# Replacements in a minibinder against integration host factor subunit alpha

The starting design was an 83-residue helical minibinder, modelled with its second and third helices lying against the alpha subunit of integration host factor, a bacterial DNA-bending protein.

Target sequence: MTKADIIEGVYEKVGFSKKESAEIVELVFDTLKETLERGDKIKISGFGNFQVRQKKARVGRNPQTGKEIEISARRVLTFRPSQVLKSALNGEAPPEDHAEIDAREEAAADAAEARGEDFDEEGMEDMEG

Starting design: SRKEVREFLKIIRADIKSVRSIMKYAKEHGKLTPKIRRRLLLLIKFLKRIASLVKKDGKVTRQQQIVVQALRTVAQLLMAEVQ

Structure prediction before any mutation:
Amino acid sequence: MTKADIIEGVYEKVGFSKKESAEIVELVFDTLKETLERGDKIKISGFGNFQVRQKKARVGRNPQTGKEIEISARRVLTFRPSQVLKSALNGEAPPEDHAEIDAREEAAADAAEARGEDFDEEGMEDMEG
Amino acid sequence: SRKEVREFLKIIRADIKSVRSIMKYAKEHGKLTPKIRRRLLLLIKFLKRIASLVKKDGKVTRQQQIVVQALRTVAQLLMAEVQ
């Protein structure tokens, strides 16, 4: 789920104009990015979890040339939407076990971070350059 | 229901009042930067917009409740920044 997906869902489901929907989503994300205290994470009930992560330097490969390239270490803001938000944007009721699903996904992310591994990069990495 | 609408509008009005109090506090303490002011004004704008939609439609959606919760969290973060 990308920032663009959230903007579209707000436009379709909340009743804002597309411009207003983009402004709201950007307000939320930019405020979190700039004020995320201590670089750890913040949870917005019914919306999701925001977390700053450290991506490790690694060796990658240029897909066109096959040459090895260095990909530098970086910090990124990730967003993990709650099941409540996902269901709301799809026009569906959340699963009855949505809190358990969210808790399990949060625990998995914490465990991966503790081992020094990046959490699943399926999230909203494109919200941060 | 009409009761749900009235209760939700009360919540939105309280949130708007809270945002205005944050703005006053930040101004009095010399912390109302142009960026913070813009964000506080946007909070008020969107809370008012949601209230208008709820009044017009006569119902409250879950998506509107989620957005109000997100806006409230943003307000709390901005208050923490100016304290």

On binder helix 2, Lys35 and Arg39 formed salt bridges with target Glu34, Lys45 with target Glu23, and Arg49 with target Glu20, while binder Phe46, Ile50 and Leu53 made nonpolar contacts. Helix 3 ran from Gln63, beside target Lys13 and Ala88, to Leu78, beside target Thr31.

All structures and effects on binding here were computed predictions, not measurements. Each round began from the best design so far, called the parent.

## Round 1: V74D

When V74D was introduced into the parent, predicted binding declined sharply. Binder Val74, on helix 3, had rested against target Leu27, Val28 and Thr31. The variant could not be placed reliably on the target, probably because a charged carboxylate is costly to bury in such a nonpolar patch. Valine stayed.

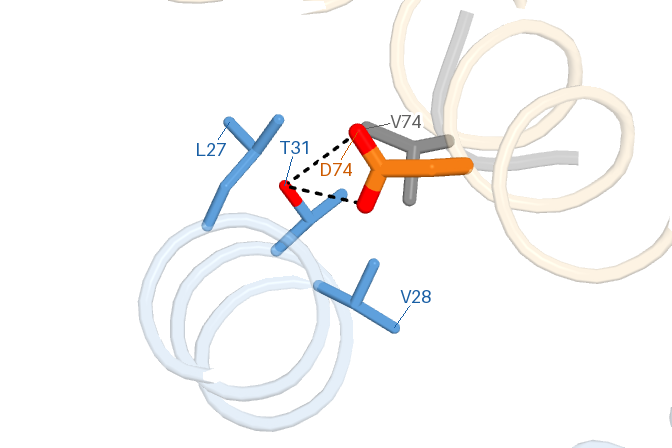
Close-up of V74D, with the old side chain in gray, the new one in orange, and target Leu27, Val28 and Thr31 in blue. These views use one predicted model apiece and draw its polar contacts as dashes; the discussion ignores those that don't recur across predictions.

## Round 2: F46R

Carrying F46R, the design was predicted to bind far more weakly than the parent. Binder Phe46, on helix 2, had covered target Glu20, Glu23, Ile24 and Leu27. Arginine formed salt bridges with both glutamates but left Leu27, and binder Lys45 lost its own bridge to target Glu23. The new ion pairs apparently could not substitute for a nonpolar ring, and the replacement was dropped.

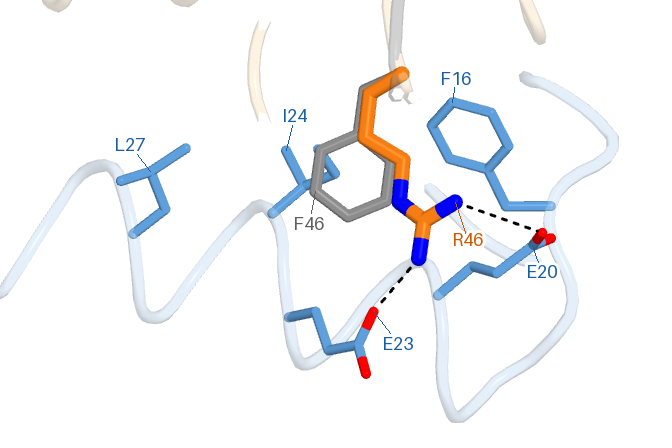
F46R beside target Phe16, Glu20, Glu23, Ile24 and Leu27.

## Round 3: A80L

The computed verdict on A80L was an impaired binder. Neither alanine nor leucine at this position, late in helix 3, held a steady contact with the target, so the contacts did not explain the decline. The parent was kept.

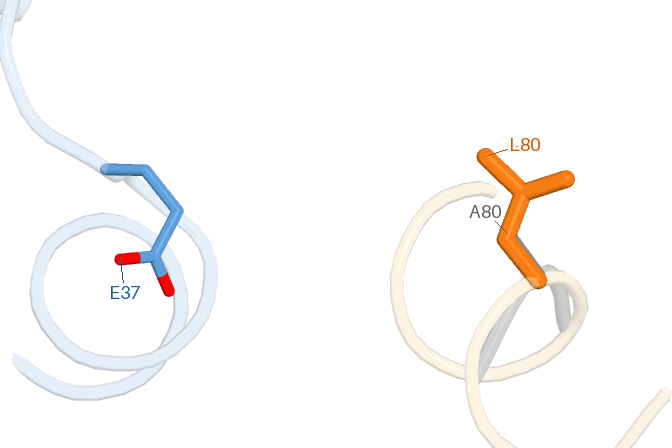
A80L shown with target Glu37.

## Round 4: A70Y

Under A70Y, predicted affinity went down. Binder Ala70, midway along helix 3, had sat against target Phe47, whereas tyrosine met target Val28. Some contacts appeared elsewhere, but binder Gln63 lost both its packing and its hydrogen bond with target Ala88. The bulky ring may have shifted a helix that needed to lie close. Alanine was retained.

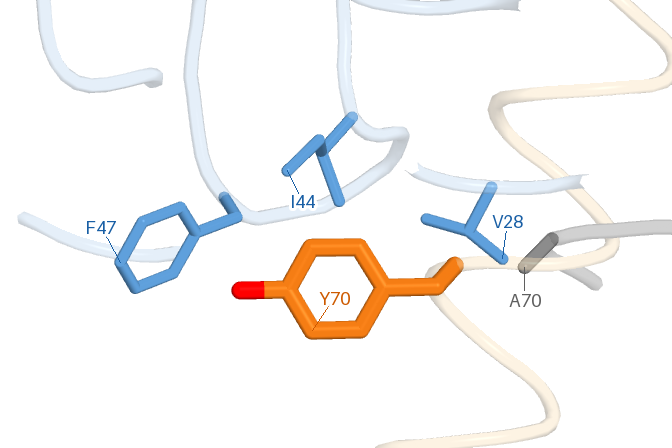
A70Y among target Val28, Ile44 and Phe47.

## Round 5: F46Y

F46Y was evaluated next, and the modelled binding was looser than the parent's. Tyrosine kept the ring's contacts with target Glu20, Glu23 and Ile24, traded Leu27 for Phe16, and hydrogen bonded to Glu23. As with arginine, a new polar interaction brought no net benefit, suggesting that this site preferred a wholly nonpolar ring. Phenylalanine stayed.

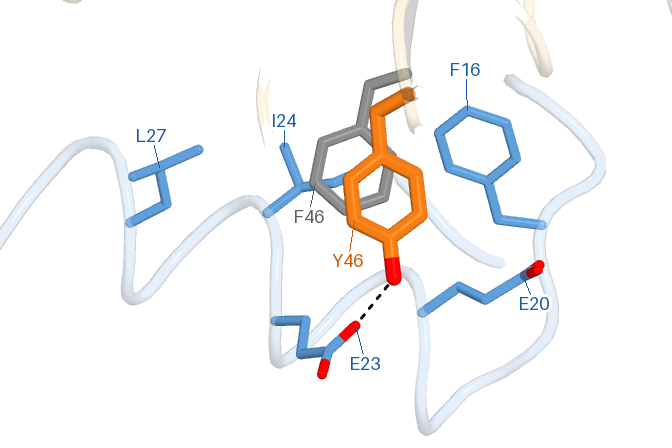
F46Y with target Phe16, Glu20, Glu23, Ile24 and Leu27.

## Round 6: V67L

When V67L entered the parent, predicted binding improved. Binder Val67, on helix 3, had only grazed target Val14 and Ile24. Leucine, longer by a carbon, settled against both and reached target Val10, probably filling hydrophobic space that valine had left open. Nearby, binder Ala70 gained target Val28 and binder Leu71 gained target Ile24. This variant became the parent.

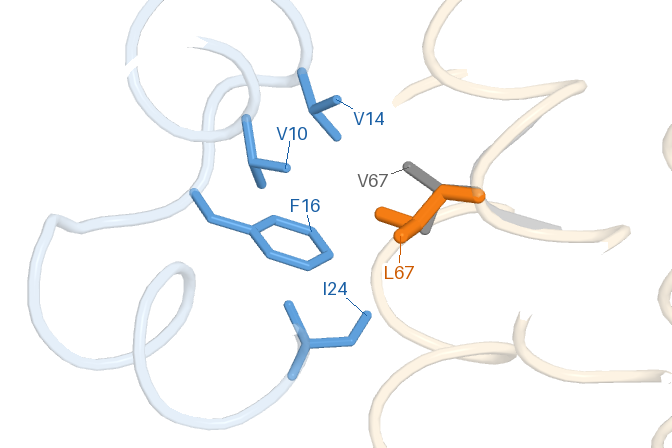
V67L among target Val10, Val14, Phe16 and Ile24.

## Round 7: Q69T

With Q69T, the design was expected to bind more strongly than the parent. Glutamine and threonine at this helix 3 position both merely brushed target Ile44 and Ser45. Elsewhere, binder Arg62 gained a hydrogen bond to the backbone of target Glu92, and binder Ala70 lost target Val28. The local contacts offered no clear reason for the gain. Q69T was carried forward.

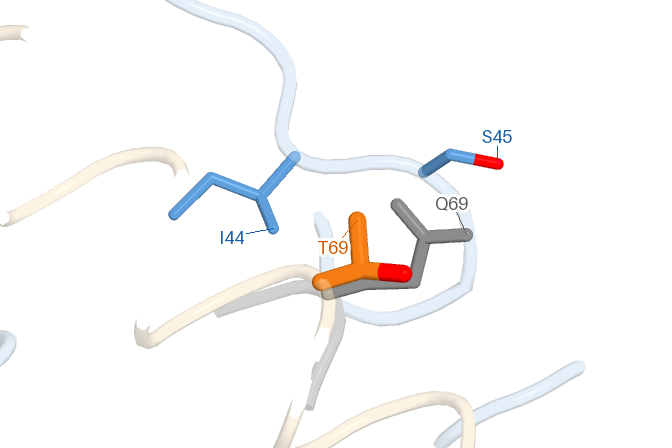
Q69T beside target Ile44 and Ser45.

## Round 8: K45Y + V74L

For K45Y + V74L, the predicted verdict was an improved binder. On helix 2, Tyr45 exchanged the lysine's salt bridge to target Glu23 for packing and a hydrogen bond with target Glu20. On helix 3, Leu74 kept valine's contacts with target Leu27, Val28 and Thr31 and extended to Leu32, which binder Leu77 gave up. Fuller packing at either site could have helped, but neither replacement was tested alone. Both joined the parent.

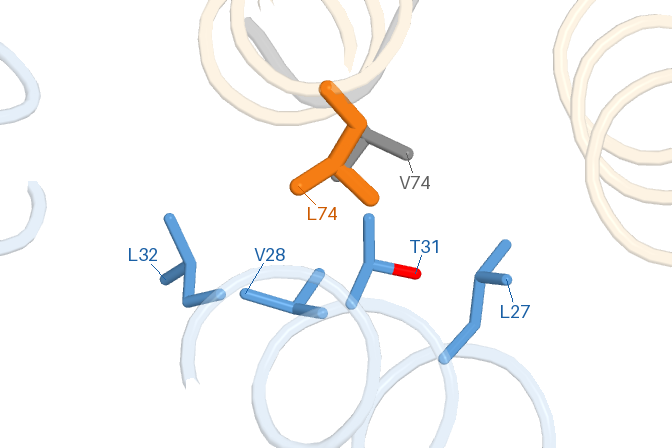
V74L against target Leu27, Val28, Thr31 and Leu32.

## Round 9: Y45F + L67S

Under Y45F + L67S, computed affinity fell steeply. No dependable model of the complex emerged, so the new contacts were unknown. Binder Phe45 lacked the hydroxyl that had bonded to target Glu20, and the small, polar Ser67 replaced a leucine seated against target Val14 and Ile24. Losing that hydrophobic packing was a plausible cause, though this round could not separate the replacements. Both were discarded.

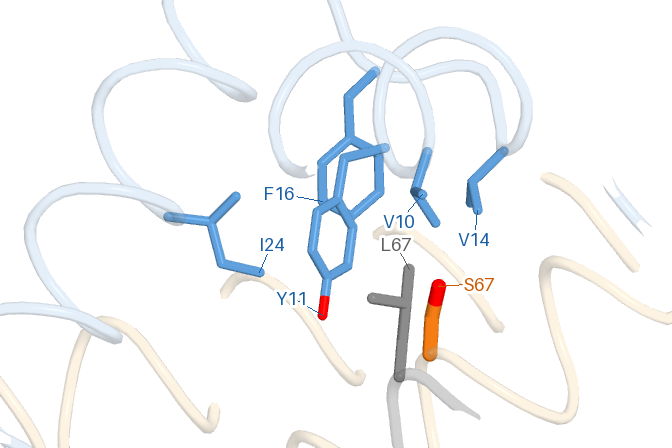
L67S with target Val10, Tyr11, Val14, Phe16 and Ile24.

## Round 10: Q63L

Evaluation of Q63L gave a tighter predicted binder than the parent. Binder Gln63, early in helix 3, had touched target Lys13 and Ala88 and hydrogen bonded to the Ala88 backbone. Leucine gave up the bond, kept both neighbours, and added target Val10, Val14 and Leu89. These largely hydrophobic surroundings seemed to suit a hydrocarbon side chain better than an amide. The variant became the parent.

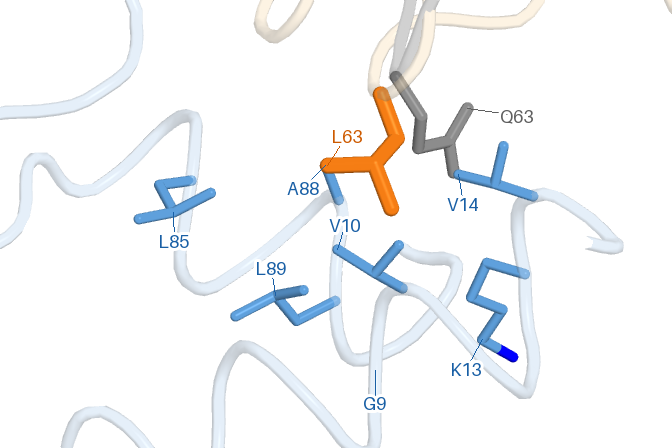
Q63L among target Val10, Lys13, Val14, Ala88 and Leu89.

## Round 11: Y45F + L53I

When Y45F + L53I was introduced, predicted binding held about steady. Binder Phe45 still leaned on target Glu20 without the hydrogen bond, and Ile53, also on helix 2, added target Gly15 to leucine's contacts with Val14 and Phe16. Unless the replacements offset each other, the tyrosine hydroxyl mattered little, which pointed to L67S as the likelier cause of the loss in round 9. The parent was unchanged.

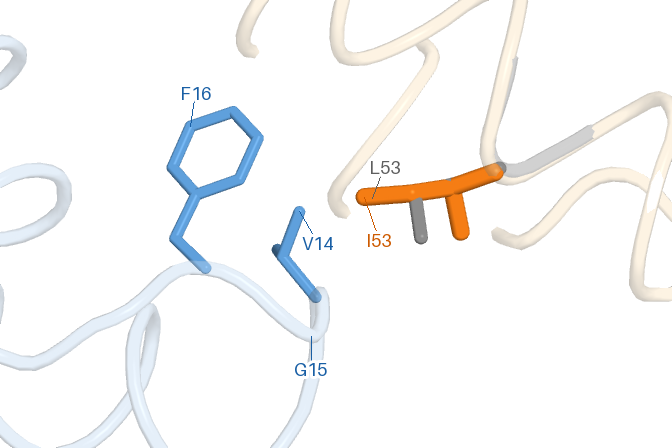
L53I beside target Val14, Gly15 and Phe16.

## Round 12: F46I + L63V

Carrying F46I + L63V, the design was modelled as a weaker binder than the parent. Binder Ile46 held target Phe16 and Ile24 but lost the ring's contacts with Glu20 and Glu23, while binder Val63 no longer reached target Val10. Both side chains were smaller and beta-branched, and probably covered their sites less fully, although either could have caused the decline. Neither was kept.

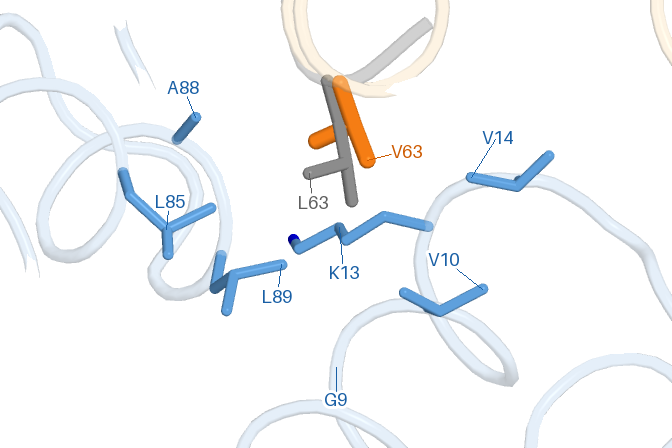
L63V among target Val10, Lys13, Val14, Ala88 and Leu89.

## Round 13: L74I

The computed verdict on L74I was a roughly equivalent binder. Binder Ile74 kept target Val28, Thr31 and Leu32 but let go of Leu27, which binder Leu43 picked up. The patch appeared to accept either hydrophobic isomer, in contrast to the aspartate tried earlier. Leucine remained in the parent.

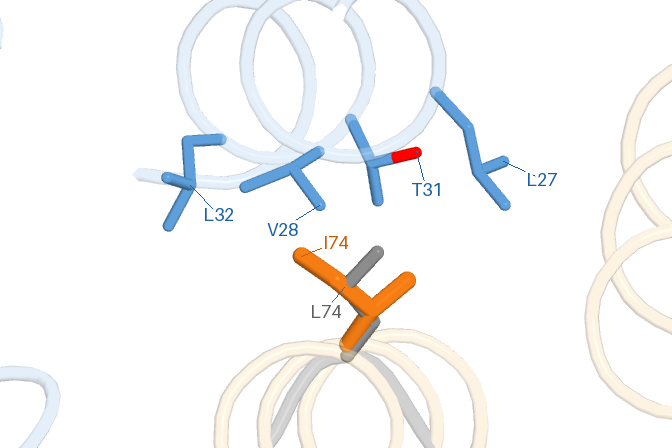
L74I against target Leu27, Val28, Thr31 and Leu32.

## Round 14: L77M

Under L77M, predicted affinity stayed about level. Binder Leu77, toward the end of helix 3, had contacted target Ile42, and the flexible methionine also reached target Leu32, Thr35 and Leu36. The wider contact brought no evident benefit, hinting that packing here contributed little. The replacement was not adopted.

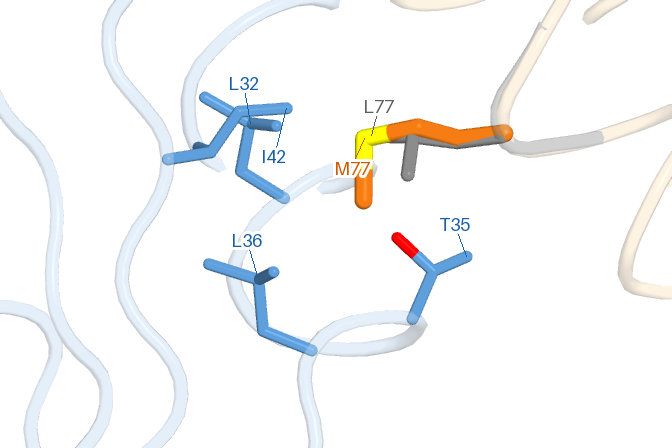
L77M with target Leu32, Thr35, Leu36 and Ile42.

## Round 15: L77A

L77A was evaluated at the same position, and the design was predicted to bind about as tightly as the parent. Alanine lost target Ile42 and only skimmed target Leu32 and Thr35. Since neither extending nor trimming the side chain mattered much, binder position 77 probably carried little of the interface. The parent kept leucine.

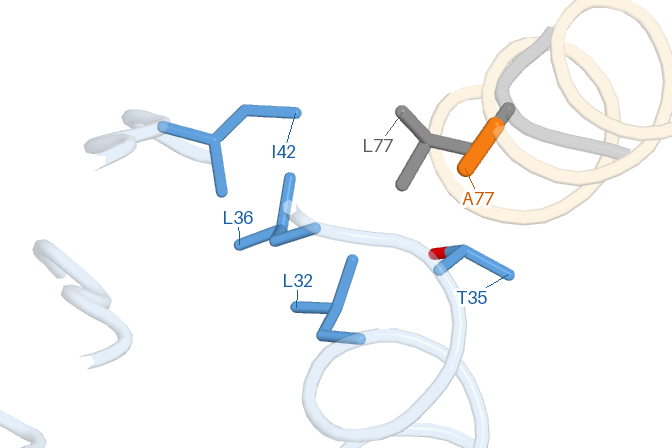
L77A with target Leu32, Thr35, Leu36 and Ile42.

## Round 16: R39I

When R39I was placed in the parent, modelled binding was essentially unchanged. On helix 2, isoleucine lost the arginine's salt bridge to target Glu34, kept Leu27 and gained Thr31, which binder Leu78 no longer touched. The bridge may have been dispensable with binder Lys35 still beside target Glu34, or the new packing may have compensated. Arginine stayed.

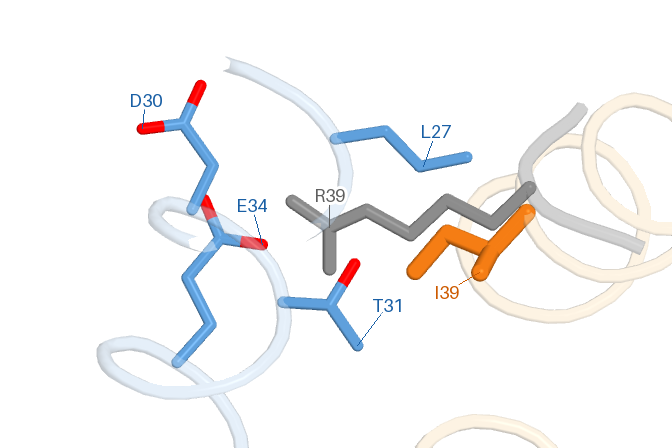
R39I beside target Leu27, Asp30, Thr31 and Glu34.

## The final design and what the target favored

The best design was the parent established in round 10, carrying K45Y + Q63L + V67L + Q69T + V74L. It was predicted to bind far better than the starting design, and its interface was modelled with confidence.

Final sequence: SRKEVREFLKIIRADIKSVRSIMKYAKEHGKLTPKIRRRLLLLIYFLKRIASLVKKDGKVTRLQQILVTALRTLAQLLMAEVQ

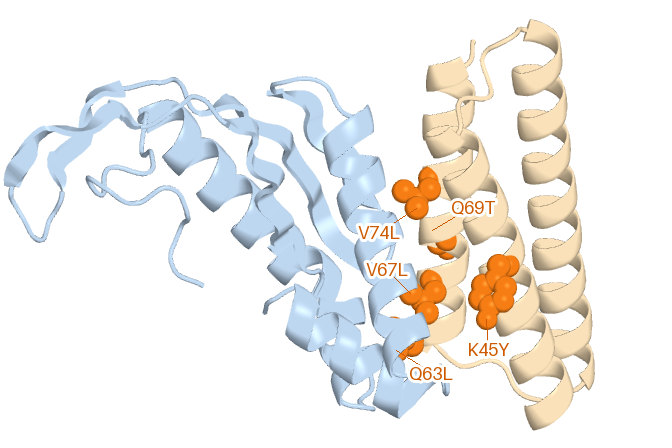
The whole final complex, with the target in pale blue, the binder in pale orange, and side chains that differ from the start as orange spheres.

The predictions favored a hydrophobic face on binder helix 3, sized to fit the target. Leucines at binder positions 63 and 67 gave the clearest packing gains, together covering target Val10, Val14, Ile24 and Leu89. Binder position 74 suited leucine or isoleucine against target Val28, Thr31 and Leu32, while position 70 did better with a small alanine against target Phe47. Threonine was preferred to glutamine at binder position 69, and alanine to leucine at 80, for reasons the contacts left unclear.

On binder helix 2, the predictions favored phenylalanine at 46, lying across target Phe16, Glu20, Glu23 and Ile24. Binder Lys35, Arg39 and Arg49 paired with target glutamates, although position 39 also accepted isoleucine. Binder position 77 was tolerant, as were 45 and 53 under a conservative paired change.

The changes to avoid, by these predictions, were a negative charge at binder position 74, a bulky ring at 70, a charged or hydroxyl-bearing side chain at 46, and probably a small polar one at 67. Shrinking 46 and 63 together was also disfavored. At the central positions, well-fitted nonpolar side chains fared better than added salt bridges or hydrogen bonds.